# Fitting a nanobody to a Streptomyces albus ester cyclase

This site on the ester cyclase from Streptomyces albus poses a mixed chemical problem. Its strands and helices present aromatic and aliphatic side chains, with acidic residues close by, so a binder has to cover a greasy surface while accommodating charges that prefer water. Every structure and outcome here is computed, and none comes from a binding measurement.

Target sequence: MNDRRFSDLDESVQDELTYNDKVLTRQEYADMIAADIKAVPDLRFDAHLLLTDDDIVACRLWFDCTPTGTLFGQTPTGRRISFGEHVFYRFRAGRIAQVWSLIDRDAVATQLTG

Starting nanobody: QVQLVEYGGGSVQAGGYLRLSCVASGSLDNIIAMGWYRQAPGKERELVASITVSGSTNYADSVKGRFTISRDNAKNTVYLQMNSLKPEDTAVYYCAAIRFYYFLIFYWGQGTQVTVSS

Predicted starting complex, target first:
């Protein structure tokens, strides 16, 4: 089931947000997500840890995919990979206003290069 | 898409109780949490209570000990039992569902009015 639509982002994300302390427009954030979808269209995820408090959602996510496009600077190799992300979302008026994301890029690079 | 419909709002005197329910329908894959938010006039929407798919709950400090969130997974329904209501609880209460798909996506119901008179 693919619910990726730009109208969903209007309801989920502020006009401007910070992503790892860098200001992005909603469209720039949408472009990042679209690139991820293109690189790993078979992405499956599992929330190993999910915490909510006031306006923050904190997650440890575990991903499983076979990249078909460039992912975090790495060329696809046909290999199936798994990796984690630790991410904090802060919301304002019910929409994402800040994201702090830390992805295990070493795990991705190691599994793809071999 | 996820559709959320709230039931159970209304008017009650202070010290009273209400029970809200929210029925989710549509594409429910990858929903990781549901919850209740509220918005009083002139204020921002704020979290009241949330419950994850694993059953973990969280509450705003202002409602701890008075409100209880629960869910019925078979019916895709979450409930908010609101006891010992105060005039400060007066707000529109919105059901929310959180999906993860490369990022968090919030879905919102239309809201139900809760009015607590002194």

Numbering is sequential along each chain and follows no antibody scheme. At the start, CDR3 lays a run of hydrophobic residues across the site, while CDR1 and CDR2 meet the target around its L50. Each variant is built from, and compared with, the best design so far, which is called the parent sequence.

## F to W at position 100

In CDR3, F100 rests against target F45, L61 and F63. With tryptophan here, predicted binding is stronger, and the swap enters the parent sequence.

The indole keeps those neighbours and adds a hydrogen bond to target Y89, which phenylalanine cannot make. That bond and the larger ring plausibly help, although contacts also rearrange elsewhere, and binder R99 loses its salt bridge to target D3.

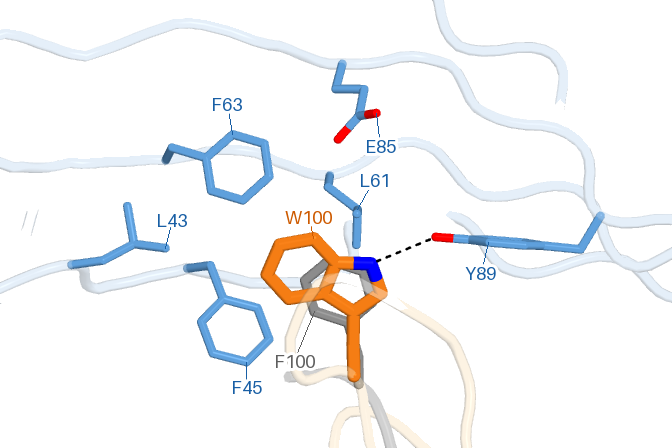
F to W at position 100, with the old side chain gray, the new one orange, and target residues including F45, L61, F63 and Y89 blue. Dashes in these pictures mark polar contacts in a single prediction; the text goes by what most predictions agree on, which may be fewer bonds.

## I to Y at position 32, S to D at 50, L to I at 104

I32 in CDR1 touches target F45, A47 and L50, and S50 in CDR2 grazes that same leucine. L104 in CDR3 lies against target V57, C59, Y89 and F91. Predicted binding is greatly reduced, so the parent sequence stands.

No reliable complex emerges. Extra bulk, a charge beside a leucine and altered branching could each hurt, but their effects cannot be separated.

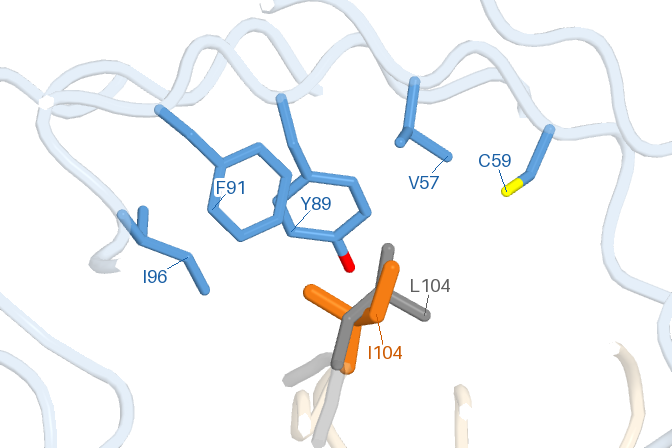
L to I at position 104, with target V57, C59, Y89 and F91.

## N to D at position 30, Y to E at 101, F to P at 103

N30 in CDR1 contacts target F45. In CDR3, Y101 meets target I37, and F103 spreads across target D8, L9, S12, Y29, I33 and I96. The modelled interaction gets much weaker, and the variant is dropped.

The nanobody cannot be placed with confidence. Removing aromatic surface, adding acids near an acidic site and constraining the loop with proline are all possible causes.

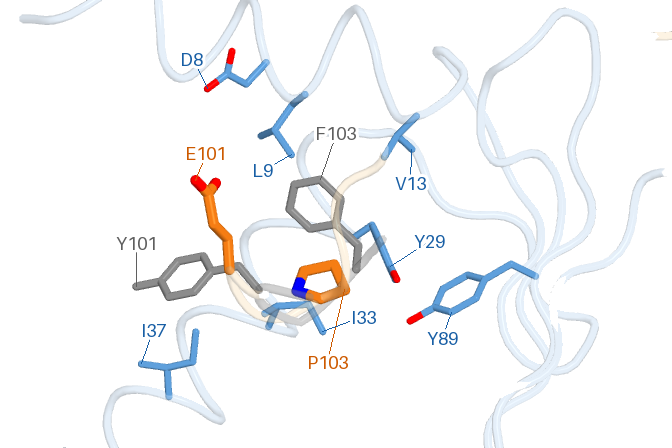
F to P at position 103 and Y to E at 101, with target L9, Y29, I33 and I37.

## I to P at position 98

I98, near the beginning of CDR3, leans on target L50. Proline is predicted to impair binding, and isoleucine stays.

P98 still reaches that leucine, so the contacts do not explain the loss. Proline's restricted backbone may suit the base of the loop poorly.

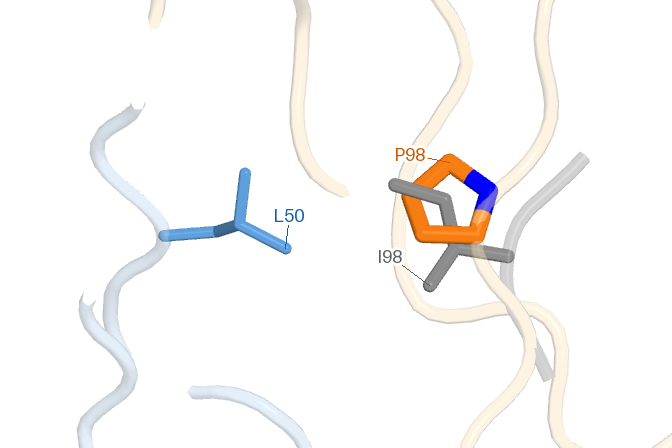
I to P at position 98, beside target L50.

## I to P at position 32

Binder I32 covers the hydrophobic patch formed by target F45, A47 and L50. Predicted binding is far weaker with proline, which is not kept.

There is no dependable pose to inspect. Proline offers less reach and no backbone NH, so it may both uncover the patch and distort CDR1.

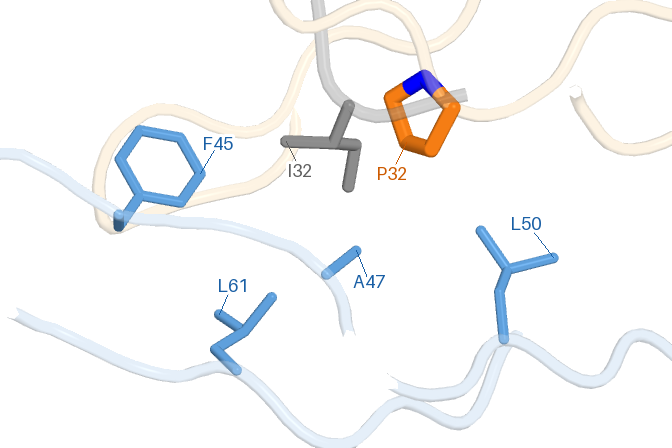
I to P at position 32, with target F45, A47, L50 and L61.

## I to R at position 105

I105 in CDR3 puts a plain hydrocarbon against target D8. Arginine improves predicted binding and is carried forward.

R105 forms salt bridges with target D8 and E11. Matching the charge of this acidic helix probably explains the gain, which comes even though binder F103 loses touch with target Y29 and I33.

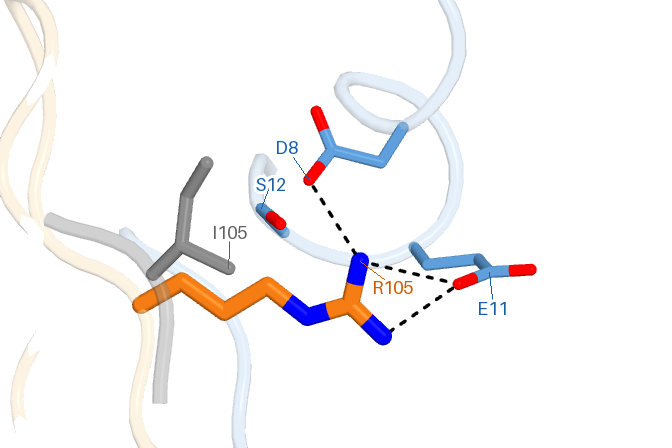
I to R at position 105, with target D8, E11 and S12.

## I to L at position 32

This swap moves a branch within the side chain that contacts target F45, A47 and L50. Predicted binding is sharply reduced, and the parent sequence keeps I32.

L32 retains those partners and adds target L61. In CDR3, however, Y101 comes away from target I37 and F45, and Y102 from target D36. The cost may therefore lie in how leucine fits with this version of CDR3.

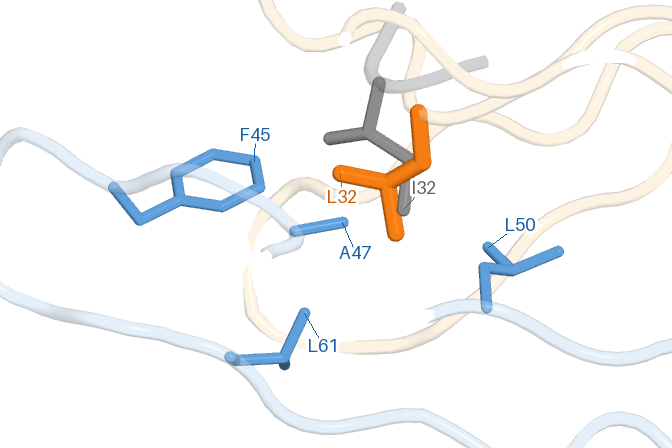
I to L at position 32, with target F45, A47, L50 and L61.

## S to F at position 56, F to A at 103, L to S at 104

S56 in CDR2 hydrogen-bonds to the backbone of target H48. Binder F103 touches target D8, L9 and S12, and its neighbour L104 touches target V57, Y89 and F91. Together the swaps make the modelled interaction far weaker, and none is retained.

The model finds no convincing arrangement. Losing a hydroxyl and shrinking two hydrophobic side chains probably removes too much support, though no single swap can be blamed.

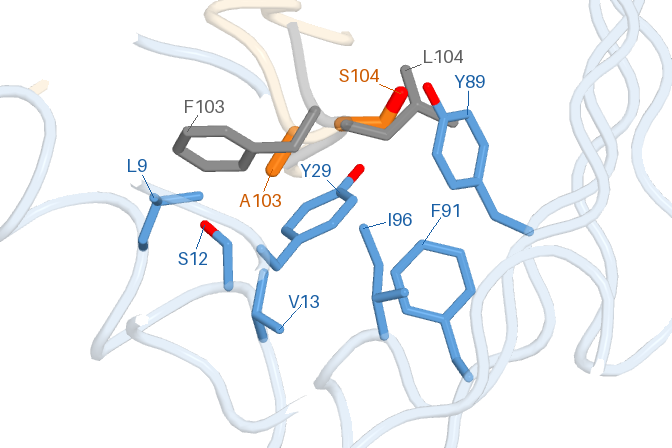
F to A at position 103 and L to S at 104, with target L9, S12, Y89 and F91.

## L to R at position 104

Binder L104 sits among target V57, Y89 and F91. Arginine is predicted to impair binding severely, so leucine remains.

The pose becomes uncertain. These neighbours offer no counter-charge, and burying a guanidinium among them is likely to be costly even on an acidic target.

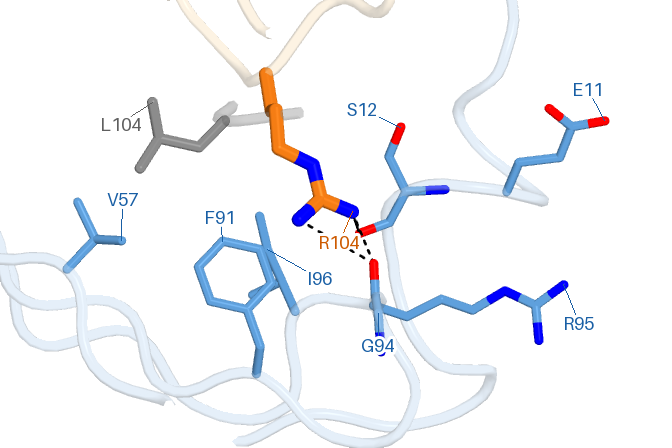
L to R at position 104, with target V57, F91 and I96.

## R to K at position 99, F to Y at 106

In CDR3, R99 only brushes target D8, while F106 lies on target V57 and F91. Predicted binding is improved, and both swaps join the parent sequence.

K99 has no persistent target partner, Y106 keeps the old ring's contacts, and binder L104 now reaches target C59. These modest changes do not clearly explain the gain or show which swap supplies it.

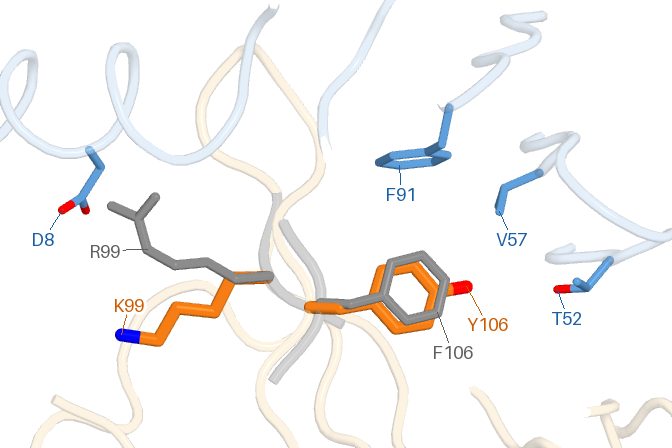
F to Y at position 106 and R to K at 99, with target D8, V57 and F91.

## I to L at position 98, W to Y at 100

Binder I98 touches target L50. W100 nestles against target L43, F45, L61 and F63 and hydrogen-bonds to target Y89. Predicted binding is weaker for this pair, leaving the parent sequence in place.

L98 moves to target V57, and Y100 keeps target F45, L61 and F63 but loses L43 and the Y89 bond. CDR2 trades hydrogen bonds to target A47 for bonds to target T52. The new contacts apparently fall short of replacing the old.

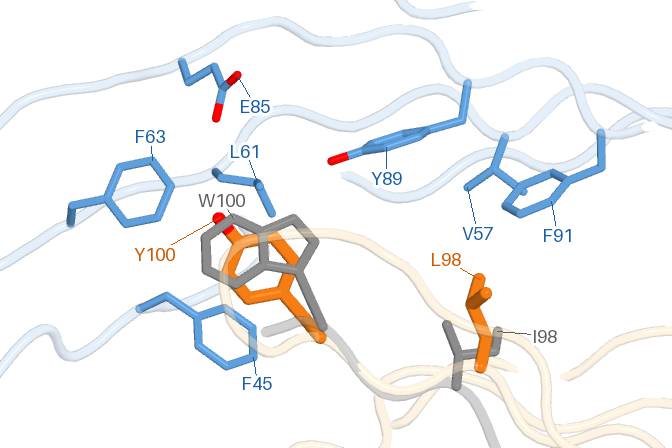
W to Y at position 100 and I to L at 98, with target F45, V57, L61, F63 and Y89.

## W to Y at position 100

Here the only swap is at the tryptophan that bonds to target Y89 and touches target L43, F45, L61 and F63. The modelled interaction gets much weaker, and W100 stays.

Tyrosine again loses target L43 and the hydrogen bond, while binder L104 withdraws from target C59 and F91. The smaller ring seems to fit poorly in these surroundings. The milder loss in the previous variant suggests that binder L98 partly compensates.

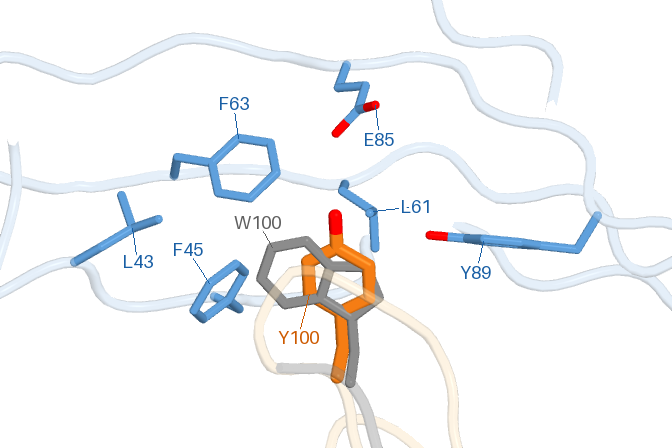
W to Y at position 100, with target L43, F45, L61, F63 and Y89.

## I to L at position 32, alongside K99 and Y106

In the current parent sequence, I32 still contacts target F45, A47 and L50. Leucine again leaves predicted binding far weaker and is set aside.

This time L32 exchanges target L50 for L61. Binder Y101 loses target F45, and binder L104 loses target C59, suggesting once more that a CDR1 swap can disturb CDR3.

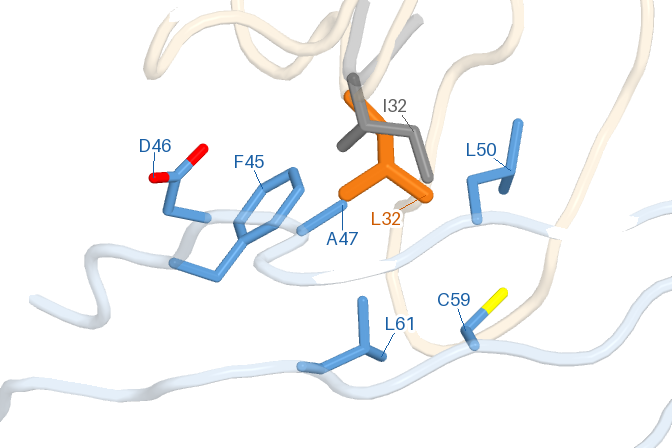
I to L at position 32, with target F45, A47, L50, C59 and L61.

## A to L at position 33

A33 in CDR1 makes only glancing contact with target L50. With leucine, predicted binding is greatly reduced, so alanine is retained.

L33 merely skims target L50 and T52, yet the nanobody shifts and CDR2 loses its hydrogen bonds to the backbone of target A47 and H48. The larger side chain probably displaces the binder without burying much useful surface.

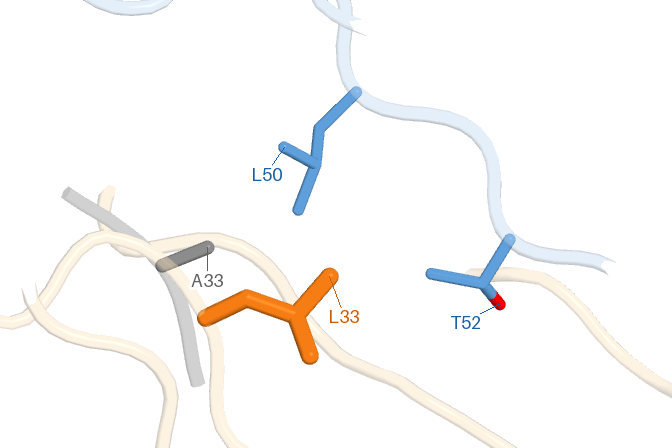
A to L at position 33, with target L50 and T52.

## I to L at position 32, V to N at 53, W to Y at 100

Binder I32 lies on target F45, A47 and L50, and V53 in CDR2 just reaches target D46. W100 occupies the cluster around target L61 and bonds to target Y89. This combination is predicted to impair binding heavily and is discarded.

L32 keeps the old partners, N53 finds no stable one, and Y100 loses target L43 and the Y89 bond. CDR2 gives up bonds to target A47 and H48 for bonds to target T52, an exchange that seems insufficient here.

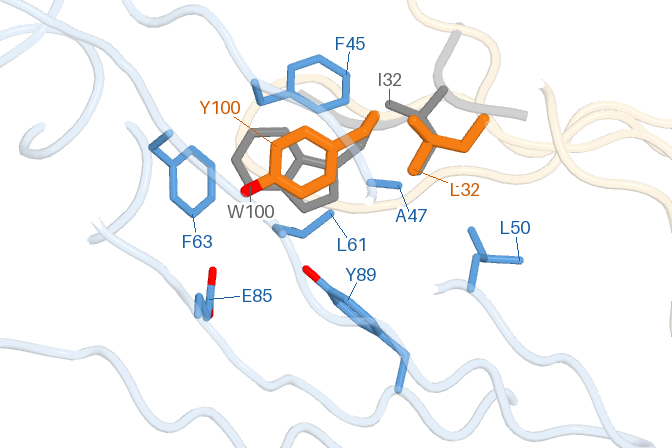
W to Y at position 100 and I to L at 32, with target F45, A47, L50, L61 and Y89.

## I to L at position 32, I to L at 98, W to Y at 100

Binder I32 and I98 share target L50, with I32 also touching target F45 and A47. W100 contacts target L43, F45, L61, F63 and Y89. Predicted binding is stronger, and this variant becomes the parent sequence.

L32 holds the same patch, L98 reaches target V57, and Y100 sits on target F45, L61 and F63. The pose shifts, releasing the CDR2 bonds to target A47 and H48. Framework residues Y37, R45 and L47 now meet target G94, A93 and D54, respectively.

Adding L32, harmful by itself, thus turns the unfavorable L98 and Y100 pair into a predicted gain. The three probably act together to permit a different seating that engages more framework.

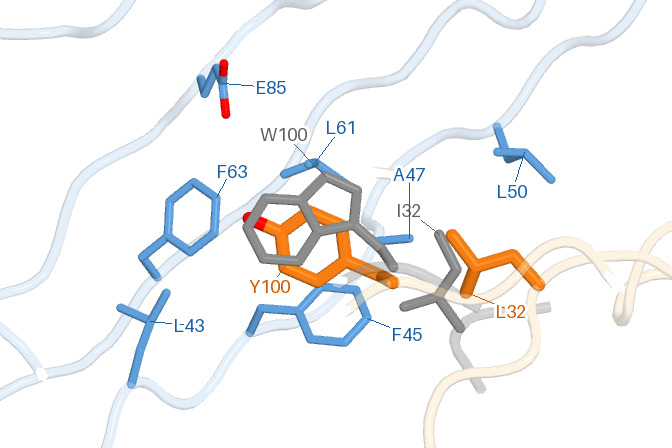
W to Y at position 100 and I to L at 32, with target F45, A47, L50, L61 and F63.

## Y to N at position 100

The ring of binder Y100 rests on target F45, L61 and F63. Asparagine makes the modelled interaction much weaker and is not adopted.

N100 reaches only target F45, which binder N30 and L32 no longer touch. A small polar amide probably leaves this hydrophobic cluster underfilled.

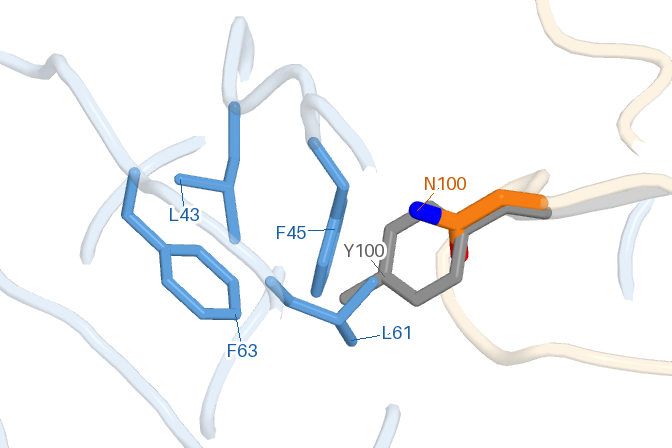
Y to N at position 100, with target L43, F45, L61 and F63.

## N to D at position 58

N58 in CDR2 lies against target T52 and D53 and hydrogen-bonds to the backbone of target D54. Predicted binding is far weaker with aspartate, so asparagine stays.

D58 places a negative charge beside target D53, and the framework contacts with target G94, A93 and D54 disappear. Since the side chain hardly changes in size, repulsion is the likely cause.

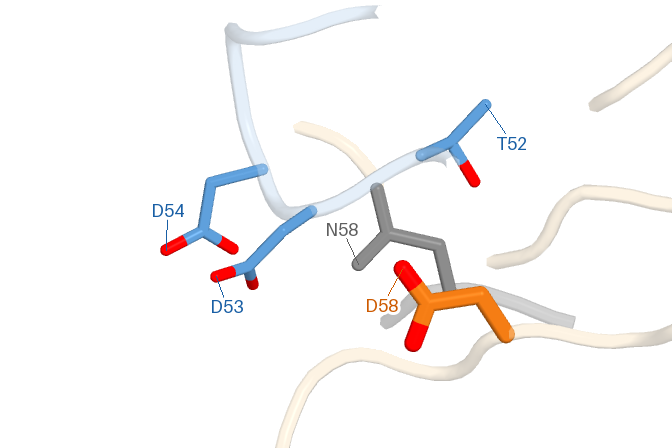
N to D at position 58, with target T52, D53 and D54.

## I to V at position 31, Y to D at 101

I31 in CDR1 has no lasting target contact, while Y101 in CDR3 touches target R5 and I37. Predicted binding is essentially unchanged, and the parent sequence is kept.

V31 likewise finds no steady partner. D101 loses target I37 but forms a salt bridge with target R5, so charge pairing may roughly offset the lost packing.

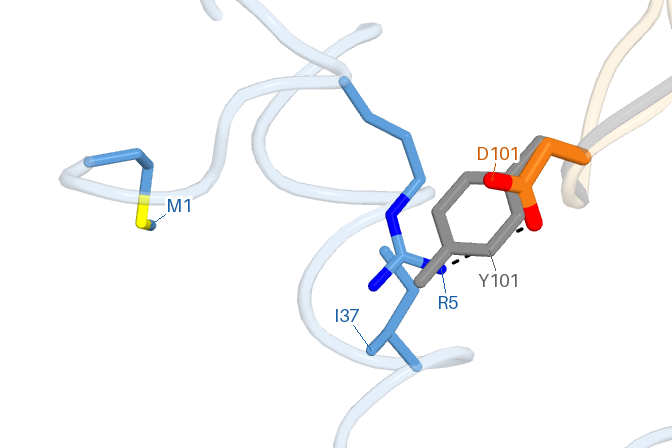
Y to D at position 101, with target M1, R5 and I37.

## The resulting design

The best design overall carries I to L at positions 32 and 98, R to K at 99, F to Y at 100 and 106, and I to R at 105. Its predicted binding is far stronger than that of the starting nanobody, and its interface is modelled with confidence.

Final sequence: QVQLVEYGGGSVQAGGYLRLSCVASGSLDNILAMGWYRQAPGKERELVASITVSGSTNYADSVKGRFTISRDNAKNTVYLQMNSLKPEDTAVYYCAALKYYYFLRYYWGQGTQVTVSS

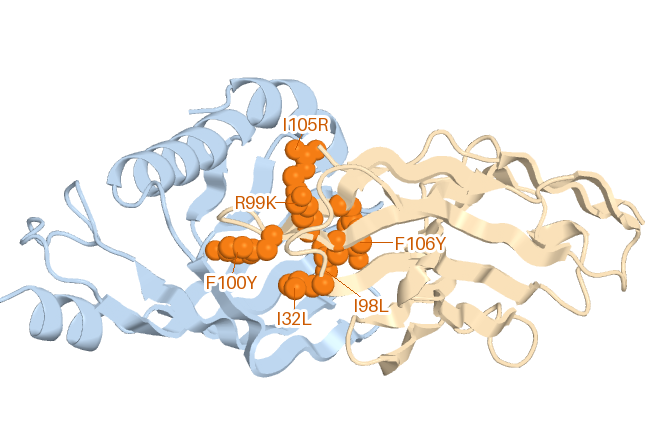
The final complex, with the target pale blue, the binder pale orange, and side chains that differ from the start as orange spheres.

## What this target wants from a binder

The predictions favor a hydrophobic centre built on CDR3. An aromatic at position 100 covers target F45, L61 and F63, and leucine at 104 suits target V57 and Y89. Binder Y102 and F103 cover the helix bearing target I33 and I37, and Y106 meets target F91, though none of these three is tested alone.

Positions 32, 98 and 100 are best treated as a unit. Isoleucines at 32 and 98 go with tryptophan at 100, while leucines at both go with tyrosine and give stronger predicted binding still. The partial exchanges tried all fare worse than either set.

Around the edge, the predictions favor matching local charge: arginine at 105 near target D8, and neutral asparagine at 58 beside target D53. Position 101 appears to tolerate either a ring or an acid next to target R5. They disfavor proline at 32 or 98, added bulk at 33, an acid at 58, a small polar residue at 100 and a positive charge at 104.